The surface this binder covers is a greasy, aromatic hollow with charged residues around its rim. It belongs to 4'-phosphopantetheinyl transferase from Pseudoscardovia radai, an enzyme of the family that attaches the phosphopantetheine arm to carrier proteins; the sequence shown may be one domain of it. The binder is a 94-residue helical minibinder. Both the structures and the changes in binding described here are computed predictions, not measurements.

Target sequence: MGHDVVDVPAFAEQLAMPGTRFAARAFAPVELRQCEERAARAGDGTAVHLAARWAGKEAVLKAWSEALGPGEAPYTIDDFPWRDVRIVEDARHRPRVMLTPAVEARLPFPIRWHVSLSHDGAVASAFVVAERLA

Starting binder sequence: SKELEKFAKKKGFSKELVKSFKELLALIENGDATVDDIAELIKKLAKKNGLSLKEFVELFEEFFGFVKGKMENLSLVYFLTARWHKAKVEIEKQ

Here is the predicted structure of the unmutated complex.
Amino acid sequence: MGHDVVDVPAFAEQLAMPGTRFAARAFAPVELRQCEERAARAGDGTAVHLAARWAGKEAVLKAWSEALGPGEAPYTIDDFPWRDVRIVEDARHRPRVMLTPAVEARLPFPIRWHVSLSHDGAVASAFVVAERLA
Amino acid sequence: SKELEKFAKKKGFSKELVKSFKELLALIENGDATVDDIAELIKKLAKKNGLSLKEFVELFEEFFGFVKGKMENLSLVYFLTARWHKAKVEIEKQ
Repeated sequence: MGHDVVDVPAFAEQLAMPGTRFAARAFAPVELRQCEERAARAGDGTAVHLAARWAGKEAVLKAWSEALGPGEAPYTIDDFPWRDVRIVEDARHRPRVMLTPAVEARLPFPIRWHVSLSHDGAVASAFVVAERLA
Repeated sequence: SKELEKFAKKKGFSKELVKSFKELLALIENGDATVDDIAELIKKLAKKNGLSLKEFVELFEEFFGFVKGKMENLSLVYFLTARWHKAKVEIEKQ
């Protein structure tokens, strides 16, 4: 399993910092759009929802690394496919982990992903369980 | 390195200011450094360069964004920004 916590003000600063292109490098277009839509419904800023998704991606990395054991990971931290490890809403607006086919193919066995996101005050958090299916 | 020199020339950063920015970045990257250590260095370097804290912070943020834009490890990018943010908050408390 994996857990991560993100400081929302710090994350908002990272999103706004010129020259980094962080949002485009970290998030797929569907994630950006869904976070914009959620911010509009909630009447708050997009940054808190993106921070929760970022916490989700970090938690997936931790759960992924734990599920694979002490062997070599298919990615280094420098080439981890952040945009292709997506936290997207289903039809009921519940967050789901979605791997692109290329990333899914790198798994040594089928995994069912479970994710929970929360935010309160200046903090966003995520909890991820990797359930091995075989 | 060459890209950094070109960026610094374009922004009009003196060699002394760039040296100060590199020193600050190295401390931010240092896992043993406290937020207080970083905040104190910001104050010292602003004074050394004849800048207000506000001016120094604004210019450093241009440098910081450029450097982070070249980094591949996005988890590290966020980590550095979180430490920078906390150091700025600490300065405002003082």

On the target, Phe11, Phe22, Trp54 and Trp82 supply most of the aromatic surface, with Val6, Pro9 and Ala10 beside them. Glu13 adds negative charge, Arg21 and Arg25 positive charge, and Met17 to Thr20 form a loop at the edge. The binder meets this surface with its helix 4, its helix 5 and the short loop between them. In the starting design, binder Leu74 and Tyr78 sit on the greasy part, while Trp84, His85 and Lys88 reach Glu13. This design is the first baseline; each mutant is compared with the best design so far.

Would the paired replacements Glu72Tyr and His85Ile be a predicted gain or loss for binding to the target?

Result: A loss, and a large one by prediction. Binder His85, on helix 5, packs on target Pro9 and Ala10 and hydrogen-bonds to Glu13. Ile85 keeps Ala10 and touches Glu13, but cannot make that bond. Residue 72, in the loop, only grazes Arg25 and Asp78 either way. The lost polar contact may matter, though the pair can't be separated. The baseline stays.

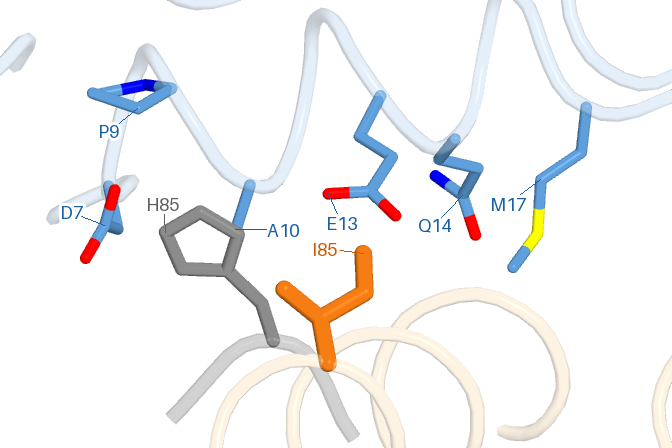
Close-up of His85Ile, old side chain gray and new one orange, with target residues including Pro9, Ala10 and Glu13 in blue. Each close-up shows one of several predicted models, with close polar atoms joined by dashes; only those that persist from model to model count as bonds in the text.

Will the target be bound less tightly, by prediction, after Asn73Ser?

Result: Yes, much less tightly, as modelled. Binder Asn73 sits in the loop and packs on target Ile77; the shorter Ser73 rests on Asp78 instead. Elsewhere, binder Thr81 loses its packing on Glu13. These shifts look too small to explain so large a predicted drop. The replacement is dropped.

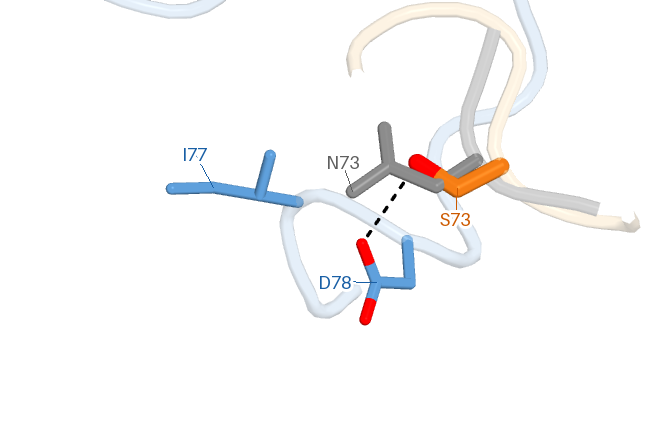
Close-up of Asn73Ser beside target Ile77 and Asp78.

Assuming the Lys68Leu mutant were built, would it beat the baseline at binding the target?

Result: Most likely, yes; the prediction is plainly better. Lys68, on helix 4, hydrogen-bonds to target Gln14 and packs on Met17 and Thr20. Leu68 keeps only the Thr20 contact, so the contact list alone doesn't account for the gain. One possible reason is that a positive charge is gone from a region that includes target Arg25. Leu68 joins the baseline.

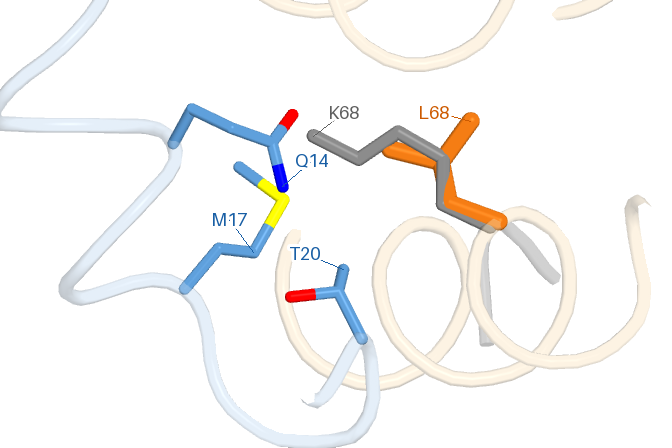
Close-up of Lys68Leu with target Gln14, Met17 and Thr20.

Would Gly69Asn and Tyr78Phe together be a predicted gain or loss for binding to the target?

Result: A gain, again a plain one in the prediction. Gly69, on helix 4, had only glancing contacts. The Asn69 side chain hydrogen-bonds to the backbone of target Gly19 and Arg21 and packs on Thr20 and Arg21, while its own backbone bonds to Arg25. On helix 5, Tyr78 loses a hydrogen bond to the backbone of Asp7, but Phe78 packs more widely, on Val6, Ala10, Phe11, Gln14, Phe22 and Trp54. An all-carbon ring probably suits that greasy hollow, yet the credit can't be divided between the two. Both carry forward.

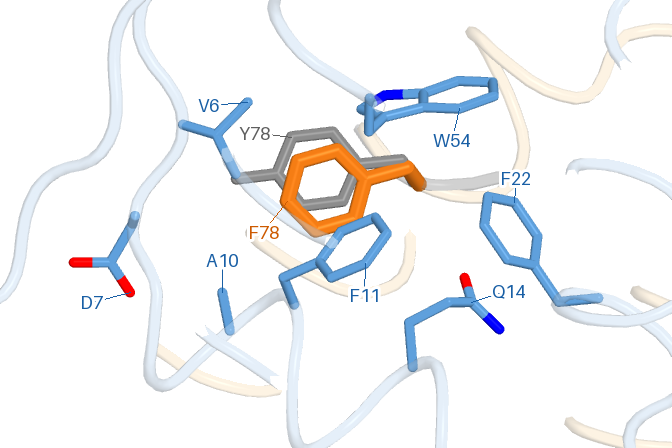
Close-up of Tyr78Phe with target residues including Val6, Phe11, Phe22 and Trp54.

Will the target be bound less tightly, by prediction, after Leu68Gln?

Result: No, more tightly; the modelled gain is plain. In the current baseline, Leu68 merely brushes target Met17 and Arg25. Gln68 hydrogen-bonds to Gln14 through its side chain and to Arg25 through its backbone. A likely reason is that glutamine restores the polar contact lysine once made, without bringing back its charge. Gln68 becomes part of the baseline.

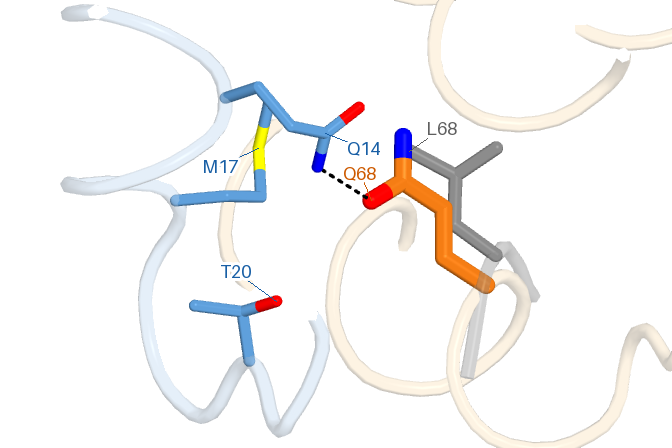
Close-up of Leu68Gln with target Gln14, Met17 and Thr20.

Assuming the Glu61Ser and Leu74Val double mutant were built, would it beat the baseline at binding the target?

Result: Probably not; the two are predicted to be about even. Glu61, on helix 4, packs on target Met17 and Pro18 but lies near Glu13, a like charge. Ser61 removes that charge and keeps only Pro18. At the start of helix 5, Val74 holds on to Phe22, Arg25 and Trp82, giving up Ala26 and picking up Trp54. Valine is still greasy, which may be why little changes, but one replacement could be masking the other. Neither is kept.

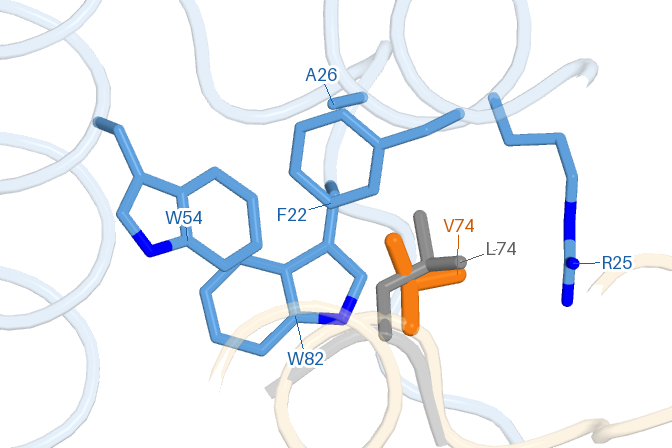
Close-up of Leu74Val with target Phe22, Arg25, Ala26, Trp54 and Trp82.

Would Leu74Trp be a predicted gain or loss for binding to the target?

Result: A loss, and a large one in the model. Trp74 still packs on target Phe22, Arg25 and Trp82, but not on Ala26. Nearby, binder Val77 loses its packing on Phe22, and the backbones of Gln68 and Asn69 lose hydrogen bonds to Arg25 and Arg21. The side chain is probably too big for its place, disturbing its neighbors. The baseline keeps Leu74.

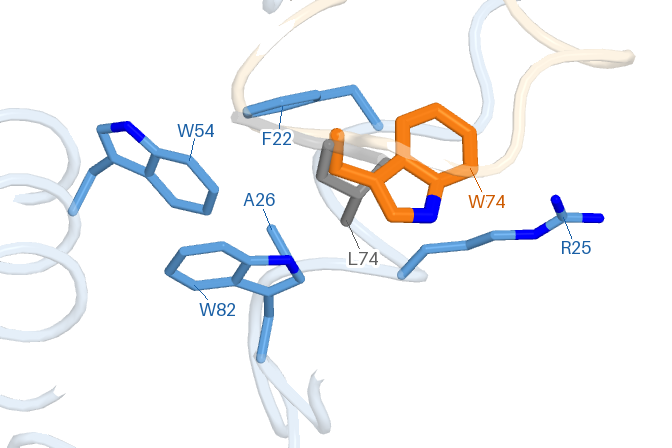
Close-up of Leu74Trp with target Phe22, Arg25, Ala26, Trp54 and Trp82.

Will the target be bound less tightly, by prediction, after Val77Arg?

Result: Yes, far less tightly, according to the prediction. Val77, on helix 5, packs on target Phe22. Arg77 still does, but its positive charge now sits close to Arg25. Binder Glu61 also loses its packing on Met17 and Pro18. Repulsion between like charges is a reasonable explanation. The replacement is set aside.

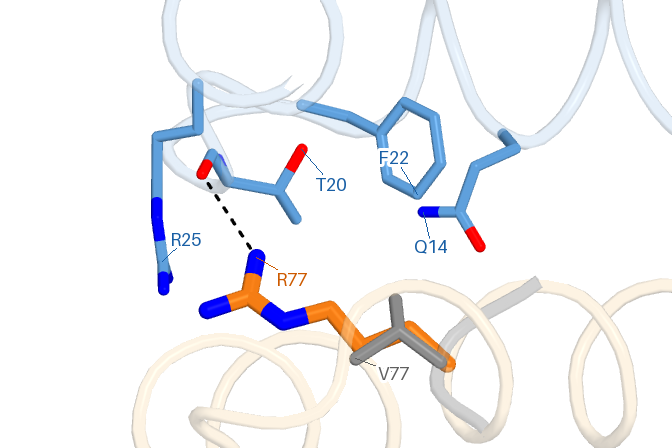
Close-up of Val77Arg with target Gln14, Thr20, Phe22 and Arg25.

Assuming the Asn69Pro mutant were built, would it beat the baseline at binding the target?

Result: Probably not; it is predicted to fall plainly short. Asn69 makes side-chain hydrogen bonds to the backbone of target Gly19 and Arg21, plus a backbone bond to Arg21. Pro69 has none of these and keeps only the packing on Thr20. Proline's side chain has no polar group to replace asparagine's, which probably contributes to the loss. Asn69 remains.

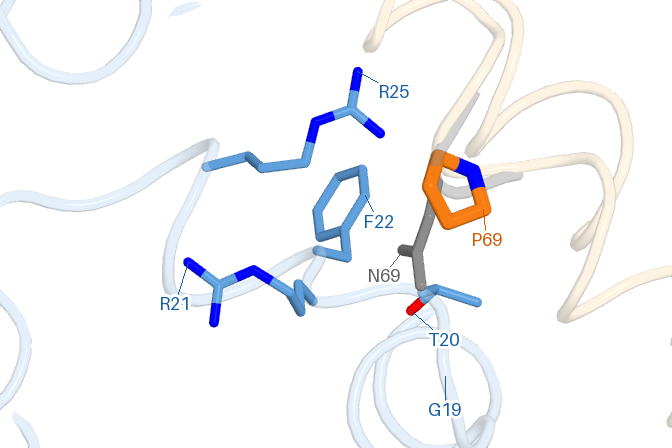
Close-up of Asn69Pro with target Gly19, Thr20, Arg21, Phe22 and Arg25.

Would Glu62Trp be a predicted gain or loss for binding to the target?

Result: Neither one; the mutant is modelled as about equal to the baseline. Glu62, on helix 4, scarcely meets target Pro18, whereas Trp62 packs on it. The contacts don't show why this extra packing brings no benefit; perhaps a single contact at the edge counts for little. The baseline is unchanged.

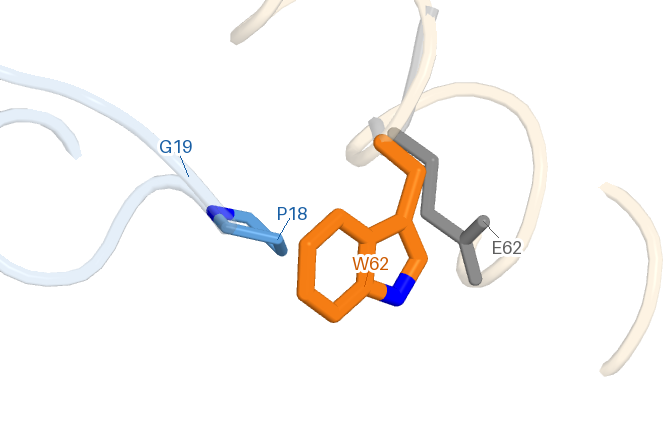
Close-up of Glu62Trp with target Pro18 and Gly19.

Will the target be bound less tightly, by prediction, after Lys88Gly?

Result: No, about equally tightly, as computed. Lys88, far along helix 5, forms a salt bridge with target Glu13, and Gly88 has no lasting contact at all. Binder Trp84 and His85 still hydrogen-bond to Glu13, which may be why the salt bridge isn't missed. Lys88 stays in the baseline.

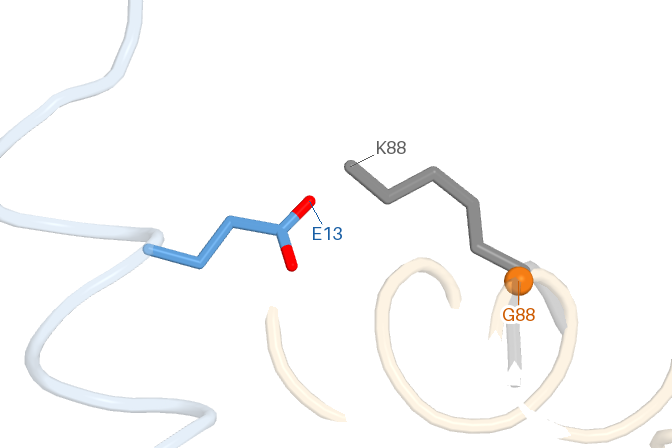
Close-up of Lys88Gly with target Glu13.

Assuming the Glu72His mutant were built, would it beat the baseline at binding the target?

Result: Probably not; they are predicted to be roughly even. In the loop, Glu72 and His72 alike just skim target Arg25 and Asp78. Binder Asn73 loses its packing on Ile77, and Asn69 its backbone bond to Arg21, without a clear cost. A side chain with so little contact probably has little influence. Glu72 is retained.

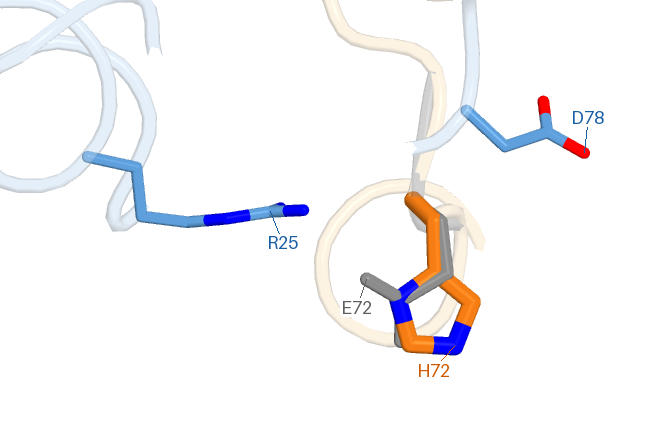
Close-up of Glu72His with target Arg25 and Asp78.

Would His85Met be a predicted gain or loss for binding to the target?

Result: A loss, plain but not among the largest predicted. Met85 packs on target Pro9, Ala10 and Glu13 just as His85 does, but lacks the hydrogen bond to Glu13. Binder Trp84 loses its bond to Glu13 as well. With the packing preserved, the missing polar contacts are the likelier cause. His85 stays.

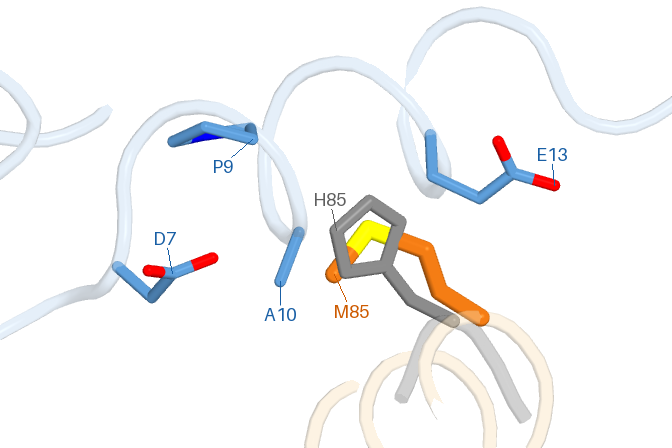
Close-up of His85Met with target Asp7, Pro9, Ala10 and Glu13.

Will the target be bound less tightly, by prediction, after Leu74Arg?

Result: Yes, much less tightly in the model. Arg74 packs on target Arg25, Trp54 and Trp82 but gives up Phe22 and Ala26, and it places positive charge next to Arg25. The backbones of binder Gln68 and Met71 also lose their hydrogen bonds to Arg25. Like charges in a greasy setting probably explain much of this. The baseline holds.

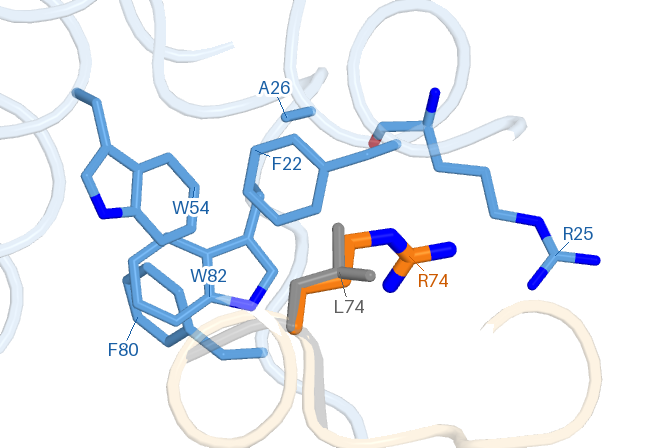
Close-up of Leu74Arg with target residues including Phe22, Arg25, Ala26 and Trp82.

Assuming the Trp84Asn mutant were built, would it beat the baseline at binding the target?

Result: Probably not; it is predicted to fall far short. Trp84, on helix 5, hydrogen-bonds to target Glu13, while Asn84 makes no lasting contact. That bond alone seems unlikely to explain the drop, since Lys68Leu also lost it and still came out ahead. The rest of the cause isn't visible in the contacts. Trp84 remains.

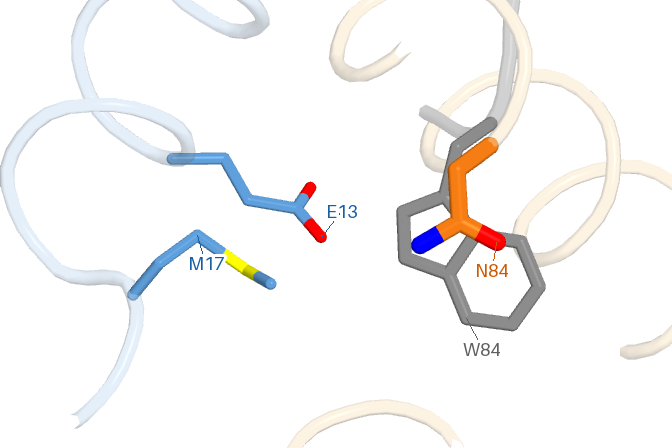
Close-up of Trp84Asn with target Glu13 and Met17.

Would Ser75Arg be a predicted gain or loss for binding to the target?

Result: Neither one; the prediction is about level. Ser75, on helix 5, hydrogen-bonds to target Glu58 and packs on Ile77 and Trp82. Arg75 forms a salt bridge with Glu58 and packs on it, but leaves the other two. The new charge pairing may simply offset the lost packing. Ser75 is kept.

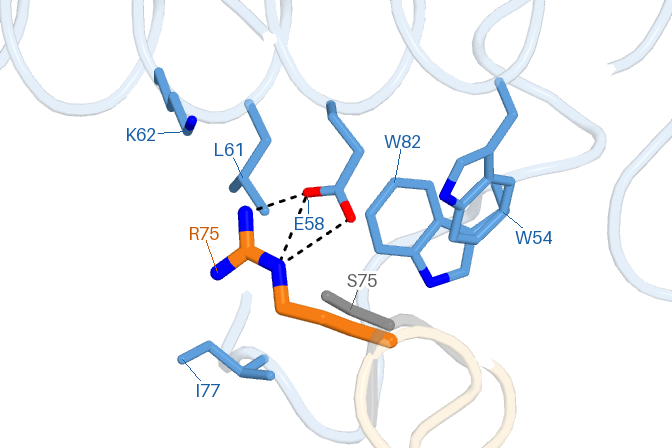
Close-up of Ser75Arg with target residues including Trp54, Glu58, Ile77 and Trp82.

The best design overall is therefore the starting binder with Lys68Gln, Gly69Asn and Tyr78Phe. It is predicted to bind far better than the start, and its modelled interface is confident.

Final binder sequence: SKELEKFAKKKGFSKELVKSFKELLALIENGDATVDDIAELIKKLAKKNGLSLKEFVELFEEFFGFVQNKMENLSLVFFLTARWHKAKVEIEKQ

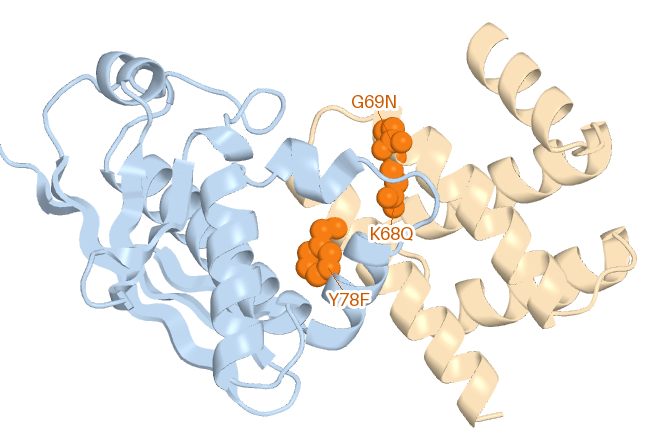
The whole final complex, target pale blue and binder pale orange, with the side chains that differ from the start as orange spheres.

What does this target want from a binder? The predictions favor a greasy center on helix 5. Position 74 suits a mid-sized aliphatic side chain: leucine holds up, tryptophan and arginine cost a lot, and valine looks tolerable, though it was tried only alongside Glu61Ser. Position 77 favors valine over arginine. Phenylalanine at 78 fits the aromatic hollow, but it arrived together with Asn69, so its own share is unknown.

On helix 4, position 68 favors an uncharged side chain, with glutamine ahead of leucine and leucine ahead of lysine. At 69, asparagine is favored over proline; its advantage over glycine is not isolated.

Near target Glu13, keep Trp84 and His85, whose replacements all scored as losses, although His85Ile was tested only with Glu72Tyr. Asn73 is also worth keeping, even if the reason is unclear. Positions 62, 72, 75 and 88 look more forgiving of the single replacements tried. Above all, avoid adding positive charge beside target Arg25, excess bulk at 74, and changes that give up polar contacts without replacing them.